A nanobody against a basic helical surface of a bacterial GIY-YIG protein

A surface rich in arginine and lysine poses a mixed chemical problem, because each of these side chains carries a positive charge at the end of a long, flexible hydrocarbon stem. A partner may pair with the charges or lie against the stems, and must compensate for any water it strips from polar groups. The target here, a bacterial GIY-YIG domain-containing protein, presented such a site, formed mostly by helices.

The target sequence was: MPHYFYLARCSDGSLYAGSCIDLKEREQLHNEGKGAKYTRSRRPIRFVYHERFSTLSGARRREAQVKTWTKAEKEKLVHGRSHSTHRRRDLR

The starting binder, a nanobody, was: EVQLVESGGGLVQPGRSLTLSCAASGFTISDYIMTWYRQAPGKQRELVAFIDDDLTGYADSVKGRFTISRDNAKNSIYLQMNSLRPEDTALYYCAAIPADDDGGGPDNAYWGQGTQVTVSS

Co-folded model of the target and the binder:
């Protein structure tokens, strides 16, 4: 079963870090106001970055790590996807 | 007042074990993702272990050697470090990160001050 870490772009321009098993369903839940308290007041949101993990623990560790980052640090992940060939996929 | 206090660091020989403790006050740890970080001089901070309810996870460099645990009654987490190596030398500190449903911006984590672990002959 795949697990994902993601960054969601919120309506105020901020980046929210989370994890899920289905990117499409989780994005929809956020936009329906059934996601996190943070994103509920900042809808619409759009997922702009993700990393795939083979375990729940891997995705949750990445989420915990990135939740402590500044906006600038989170933006580097999003911009790195645009300009870099390196991606963290299937991390454990 | 929110506070995280680490203890249990010290100087140990390679191959030995050490147990770190992190006592939290001012909040309930069961509502947070509790983590251990380490930072060696000149290196980036590394997330070593986390515990979120019954789910635990580790950096690849410490899997099989380190174990995180939690005691909700003492509002504390622990890091059992076995088979220590010189490369485990670092300042170790804990952090409390809001759980998935209450993820705010970059300043919503609580950080401890750290306890030094030095692994040397």
């Amino acid at each position: 079963m795949p697990h994902y870490f993601y960054l969601a772009r919120c309506s105020d321009g901020s980046l929210y870090a989370g994890s899920c098993i289905d990117l499409k369903e989780r994005e929809q839940l956020h936009n329906e106001g059934k996601g996190a308290k943070y994103t509920r007041s900042r809808r619409p949101i759009r997922f702009v970055y993700h990393e795939r993990f083979s375990t729940l623990s891997g995705a949750r560790r990445r989420e915990a790590q990135v939740k402590t980052w500044t906006k600038a640090e989170k933006e580097k992940l999003v911009h790195g996807r645009s300009h870099s060939t390196h991606r963290r996929r299937d991390l454990r | 007042e929110v506070q995280l206090v680490e203890s249990g660091g010290g100087l140990v020989q390679p191959g030995r074990s050490l147990t770190l403790s992190c006592a939290a006050s001012g909040f309930t740890i069961s509502d947070y993702i509790m983590t251990w970080y380490r930072q060696a001089p000149g290196k980036q901070r590394e997330l070593v272990a986390f515990i979120d309810d019954d789910l635990t996870g580790y950096a690849d460099s410490v899997k099989g050697r380190f174990t995180i645990s939690r005691d909700n009654a003492k509002n504390s987490i622990y890091l059992q470090m076995n088979s220590l190596r010189p490369e485990d030398t670092a300042l170790y500190y804990c952090a409390a990160i809001p759980a998935d449903d209450d993820g705010g911006g970059p300043d919503n984590a609580y950080w401890g001050q750290g306890t030094q672990v030095t692994v040397s002959s």

Residues were numbered sequentially along each chain, without an antibody numbering scheme. All structures and effects on binding came from computation, and none was measured. Each mutant was made from and compared with the best design so far, called the parent sequence.

The first mutant combined Asp101 to Gln with Gly103 to Leu in the binder's CDR3 loop. Asp101 had grazed target Ala36 and Lys37, and Gly103 had grazed target Tyr38. When both changes were made, predicted binding went down. The mutant could not be placed reliably on the target, so its contacts offered no explanation, and the loss could not be assigned to either change.

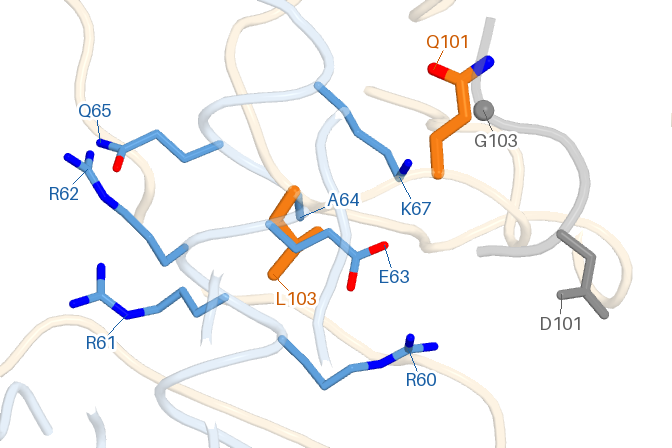
Asp101 to Gln and Gly103 to Leu are overlaid on the parent pose near target Arg60 to Gln65 and Lys67, with old side chains gray, new ones orange and target residues blue. Dashes in these pictures mark polar contacts in a single prediction; some don't hold up in repeat predictions, and the text doesn't count them.

The next mutant carried Gly103 to Leu alone, replacing the glycine at the edge of target Tyr38. Assessed for binding, it was predicted to hold the target less strongly than the parent sequence. Its pose was again uncertain. Glycine permits backbone conformations that leucine disfavors, and the loop may have needed that freedom in this sequence background.

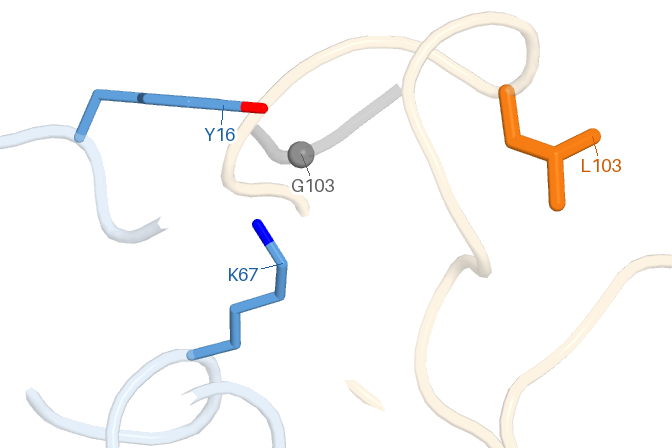
Gly103 to Leu is overlaid on the parent pose, with target Tyr16 and Lys67.

Ile97 to Leu altered a CDR3 residue that rested against target Ala64, Lys67 and Thr68. The change made the nanobody a worse binder in the prediction. No dependable pose emerged, but since the two residues are isomers, the result suggested that shape mattered here in addition to hydrophobicity.

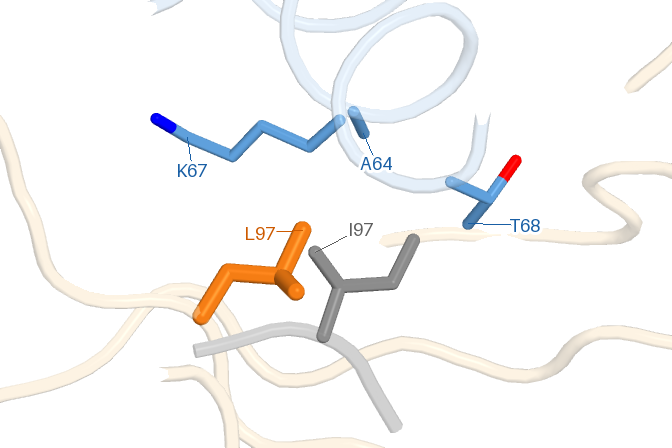
Ile97 to Leu is shown with target Ala64, Lys67 and Thr68.

Ile97 to Lys placed a charge at the same position, facing the same target residues. The computed verdict was that binding fell sharply. There was no trustworthy structure to inspect, although an amine in a largely nonpolar contact would probably be costly to desolvate and could repel target Lys67.

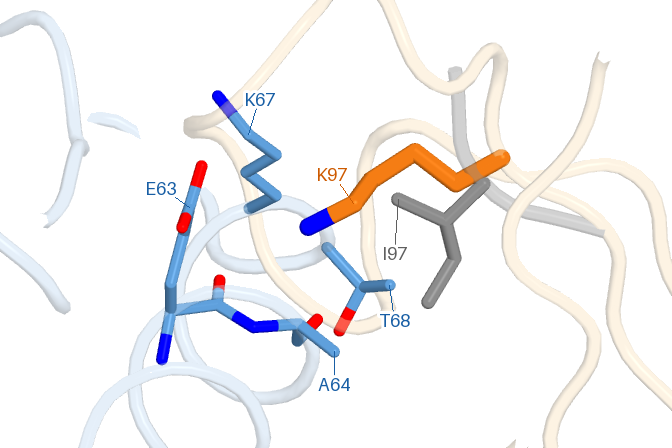
Ile97 to Lys is overlaid on the parent pose beside target Glu63, Ala64, Lys67 and Thr68.

In CDR2, Tyr58 to Asp replaced a ring that had only brushed target Arg61. With this change, predicted binding stayed about where it was. Asp58 formed a backbone hydrogen bond to Arg61, while binder Leu47 lost its own to that residue. The gain and loss may have cancelled, and the parent sequence was retained.

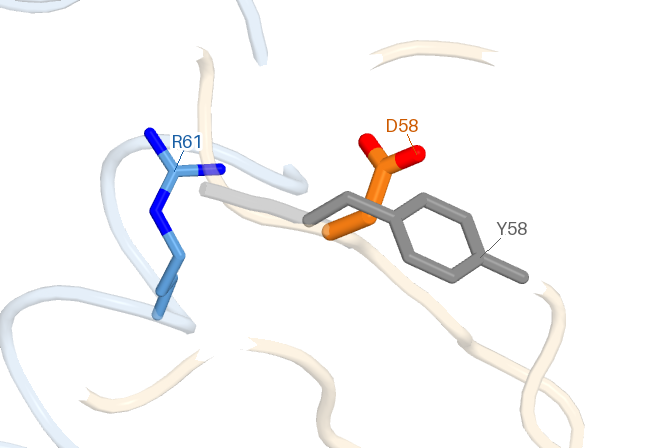
Tyr58 to Asp is shown beside target Arg61.

Asp52 to Tyr and Leu55 to Phe were then made together in CDR2. Asp52 had formed a salt bridge with target Arg60, and Leu55 had lain against target Leu56, Ser57 and Arg60. This mutant was predicted to bind far more strongly than the parent sequence. The nanobody shifted on the target, with Phe55 lying over Ser57, Arg60 and Arg61, and Tyr52 just reaching Arg60 and Ala64. Binder Ile33 gained contact with target Lys67, and binder Tyr37 hydrogen-bonded to the backbone of target Thr68. Binder Leu47 moved onto Thr68, giving up its hydrogen bond to Arg61 and its contacts with Ala64 and Gln65.

Aromatic rings can lie favorably along arginine side chains, and this, together with the new pose, plausibly outweighed the lost salt bridge. Neither change was tested alone, so the credit belonged to the pair. Both were carried forward in the new parent sequence.

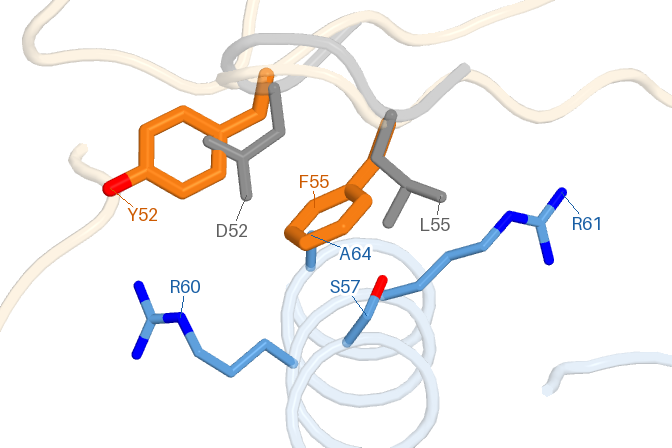
Asp52 to Tyr and Leu55 to Phe are shown with target Ser57, Arg60, Arg61 and Ala64, the old binder being overlaid on the new pose.

Phe50 to Tyr and Phe55 to Arg came next, also in CDR2. In the shifted pose, Phe50 covered target Ala64, Gln65 and Thr68, while Phe55 covered Ser57, Arg60 and Arg61. Together the changes made modelled binding much worse. Tyr50 kept the contacts of its predecessor. Arg55 touched target Arg60 and hydrogen-bonded to its backbone, but brought like charges together and no longer covered Ser57 or Arg61. Repulsion and lost packing were likely causes, although a cost from the Tyr50 hydroxyl could not be excluded.

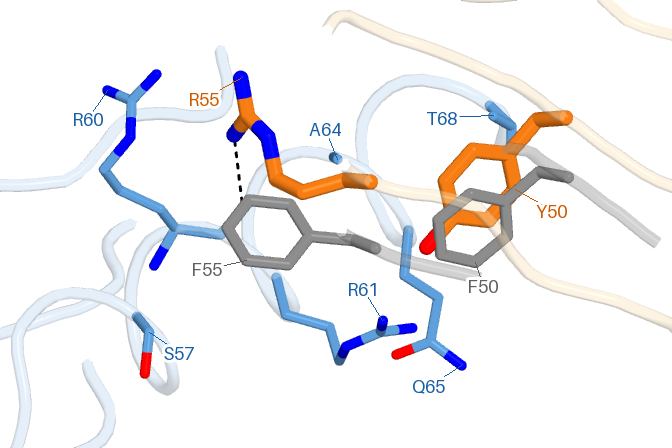
Phe50 to Tyr and Phe55 to Arg are shown with target Ser57, Arg60, Arg61, Ala64, Gln65 and Thr68.

Another mutant paired Ile97 to Tyr with Gly105 to Tyr in CDR3. Ile97 now sat against target Thr68, and Gly105 lightly touched target Lys67, Trp69 and Lys74. The prediction for this pair was a steep drop in binding. No reliable pose was obtained. Either ring might have crowded the interface or distorted the loop, but their effects were not separable.

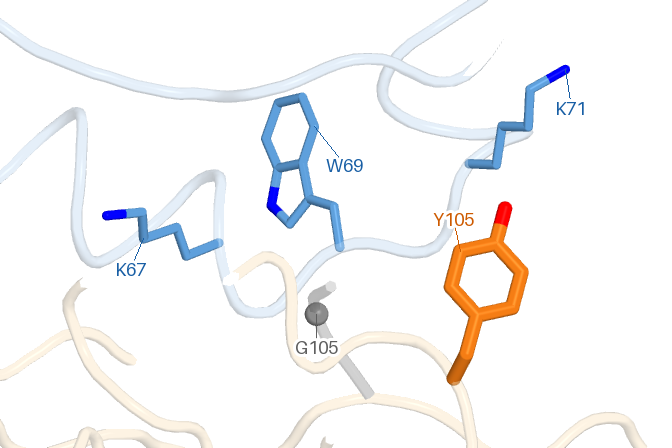
Gly105 to Tyr is overlaid on the parent pose near target Lys67, Trp69 and Lys71.

Phe50 to Ser removed the binder's ring from target Ala64, Gln65 and Thr68. When it was made, computed binding decreased. Ser50 retained only a marginal contact with Thr68, and binder Thr56 lost a backbone hydrogen bond to target Arg61. A small polar residue probably could not fill the space over the short side chain of Ala64.

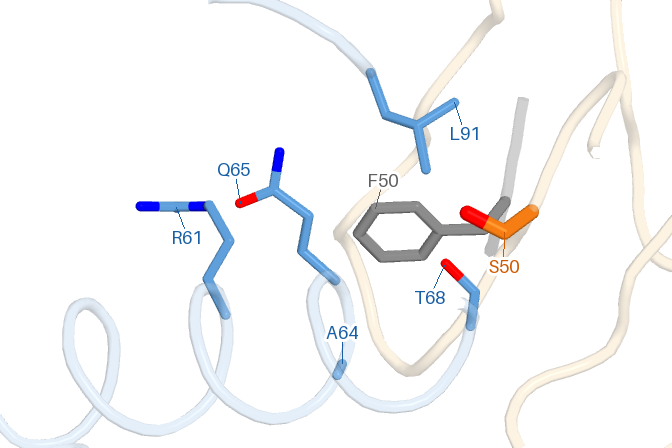
Phe50 to Ser is shown with target Arg61, Ala64, Gln65, Thr68 and Leu91.

Asp101 to Gln was then tried alone, at a binder position that now rested on target Ala36. The mutant was expected to bind less strongly than the parent sequence. Gln101 left Ala36 and only skimmed target Tyr38. The loss of that packing, or of a negative charge near a basic surface, could have accounted for the decline.

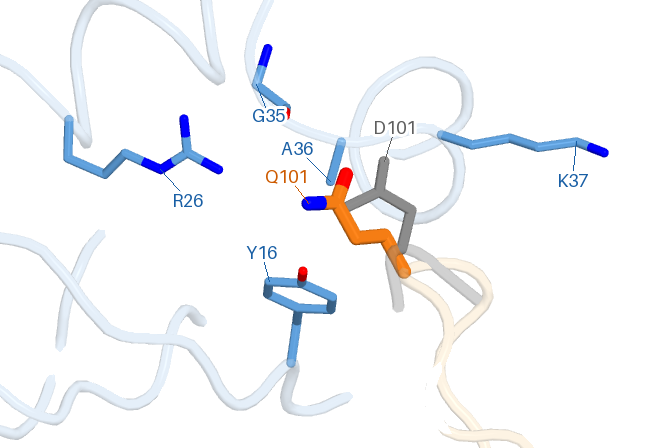
Asp101 to Gln is shown with target Tyr16, Arg26, Gly35, Ala36 and Lys37.

Phe55 to Lys exchanged the ring lying over target Ser57, Arg60 and Arg61 for a flexible cation. This change made predicted binding worse. Lys55 reached the same residues, and binder Tyr52 settled against target Ala64. Reaching this patch was apparently not enough, and as in the Arg55 mutant, a positive charge seemed less suited to the target arginines than a neutral ring.

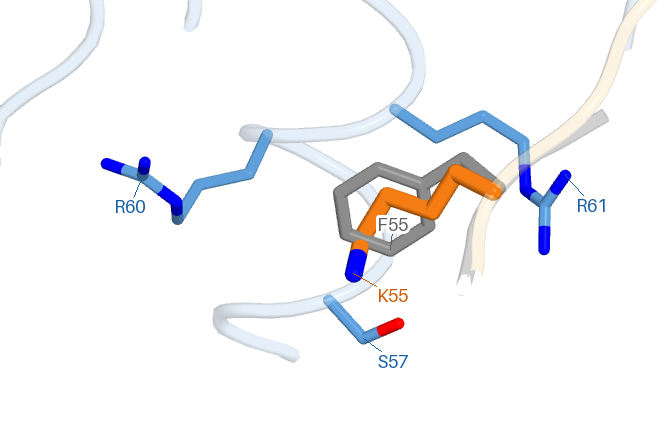
Phe55 to Lys is shown against target Ser57, Arg60 and Arg61.

Phe50 to Glu introduced an acid where the binder had covered target Ala64, Gln65 and Thr68. Here the calculation indicated a large loss of binding. The mutant had no well-defined pose. Although the site was basic overall, this patch was uncharged, and a carboxylate would probably have shed water there without finding a partner.

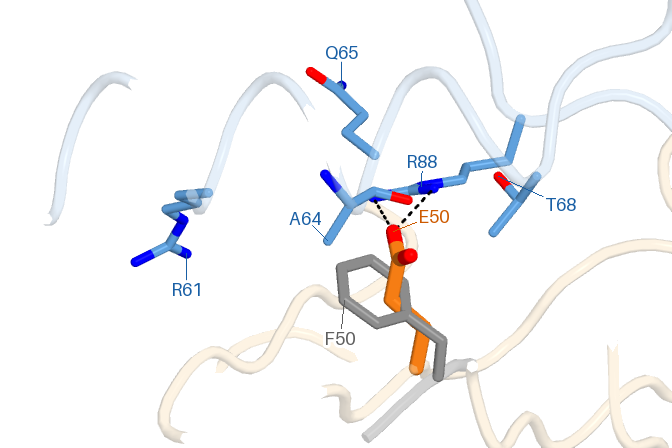
Phe50 to Glu is shown with target Arg61, Ala64, Gln65, Thr68 and Arg88.

Phe50 to Val, at that same patch, was combined with Ala99 to Gln in CDR3, where Ala99 made a backbone hydrogen bond to target Lys67. With both in place, predicted binding went down greatly. The complex could not be modelled with confidence. Loss of the ring was a plausible cause, given the other mutants at position 50, but Gln99 may also have contributed.

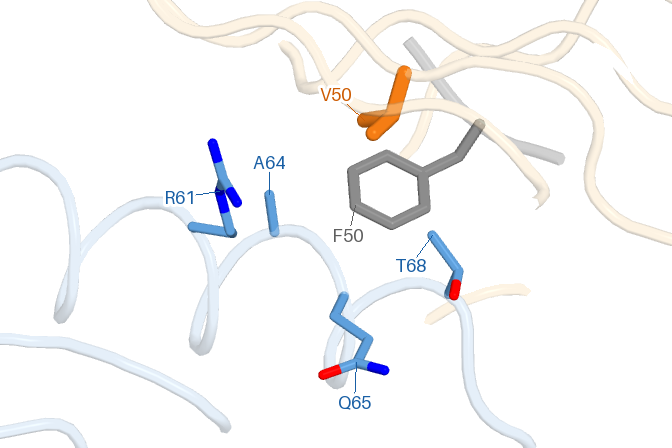
Phe50 to Val is shown with target Arg61, Ala64, Gln65 and Thr68.

Ala99 to Tyr enlarged the binder residue that was hydrogen-bonded to target Lys67. On assessment, the mutant was predicted to bind about as strongly as the parent sequence. Tyr99 kept the backbone bond, lay against target Arg60, Glu63, Ala64 and Lys67, and hydrogen-bonded to Glu63. Binder Tyr52 also gained contact with Ala64, and binder Gly103 a backbone hydrogen bond to target Lys74. These additions did not explain the unchanged result, unless the cost of burying polar groups offset them. The change was not kept.

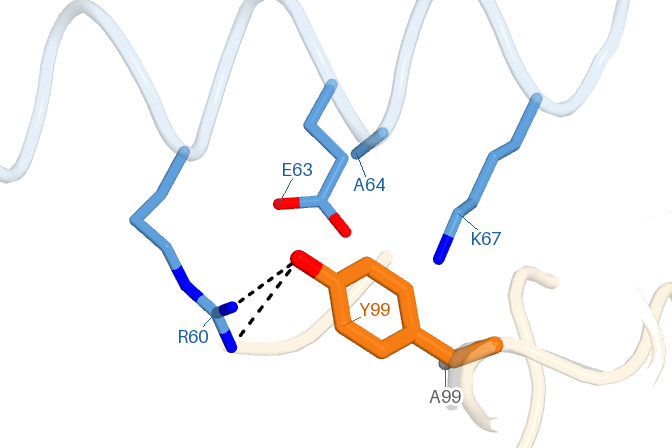
Ala99 to Tyr is shown with target Arg60, Glu63, Ala64 and Lys67.

Gly103 to Arg and Gly104 to Leu replaced adjacent CDR3 glycines, both in slight contact with target Tyr38. The pair made the nanobody a poorer predicted binder. Neither new residue held a persistent contact with the target. Reduced loop flexibility, or an added positive charge near a basic surface, might have been responsible.

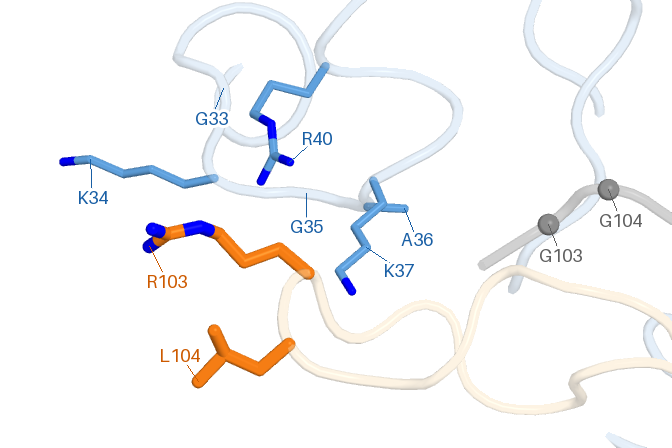
Gly103 to Arg and Gly104 to Leu are shown near target Gly33 to Lys37 and Arg40, with the old binder overlaid on the new pose.

Gly103 to Leu was made again, now in the parent sequence containing Tyr52 and Phe55, where the glycine brushed target Leu15 and Tyr38. The computed verdict was that binding rose, and the change was kept. Leu103 itself made no lasting contact with the target. Elsewhere, binder Asp101 gained a salt bridge with target Arg26, and binder Tyr52 and Ile97 closed against target Ala64 and Lys67, respectively, while binder Pro106 left target Trp69. The leucine probably acted indirectly, favoring a loop conformation that suited the shifted pose. This would explain why the same change had been unfavorable in the starting sequence.

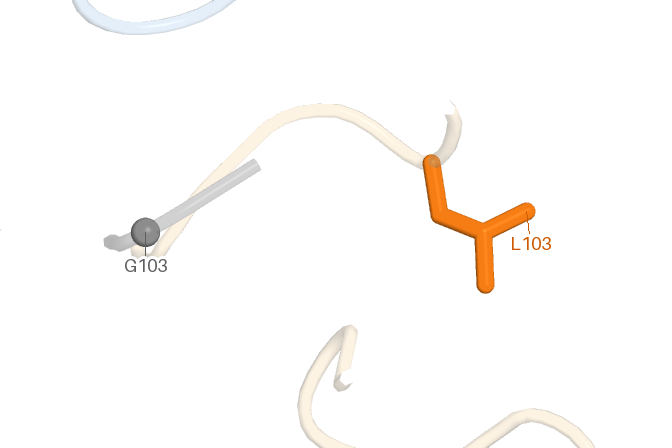
Gly103 to Leu is shown with the old binder overlaid on the new pose and no target residue near enough to be drawn.

The best design overall therefore carried Asp52 to Tyr, Leu55 to Phe and Gly103 to Leu. It was predicted to bind far better than the starting nanobody, and its interface was modelled with moderate confidence.

Its sequence was: EVQLVESGGGLVQPGRSLTLSCAASGFTISDYIMTWYRQAPGKQRELVAFIYDDFTGYADSVKGRFTISRDNAKNSIYLQMNSLRPEDTALYYCAAIPADDDLGGPDNAYWGQGTQVTVSS

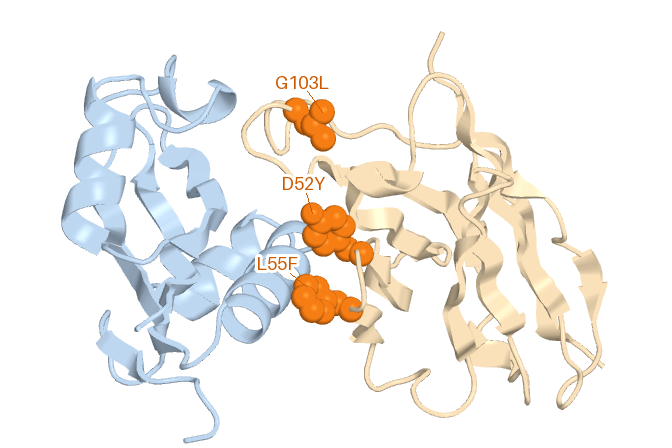
The whole final complex is shown with the target pale blue, the binder pale orange and the side chains that differ from the start as orange spheres.

Taken together, the predictions favored uncharged, largely aromatic packing along the target helix from Ser57 to Thr68. In the best design, binder Phe55 covered target Ser57, Arg60 and Arg61, binder Tyr52 met target Ala64, and binder Phe50 covered target Gln65 and Thr68. Isoleucine was preferred at binder position 97, against target Lys67 and Thr68. Binder Ile33, Thr35, Tyr37 and Leu47, which were never varied, surrounded the same end of the helix, and alanine sufficed at position 99 for the backbone hydrogen bond to Lys67. Charge pairing lay away from this helix, where binder Asp101 joined target Arg26 and Tyr16, despite the nearby Glu63, and the untested binder Asp107 paired with target Arg42.

The predictions disfavored positive charge at binder positions 55 and 97, small or acidic replacements for Phe50, and glutamine in place of Asp101. Additional contacts alone did not ensure a predicted gain, and leucine at position 103 was favored only once Tyr52 and Phe55 were present, so a loop change could be worth testing again after the pose had moved.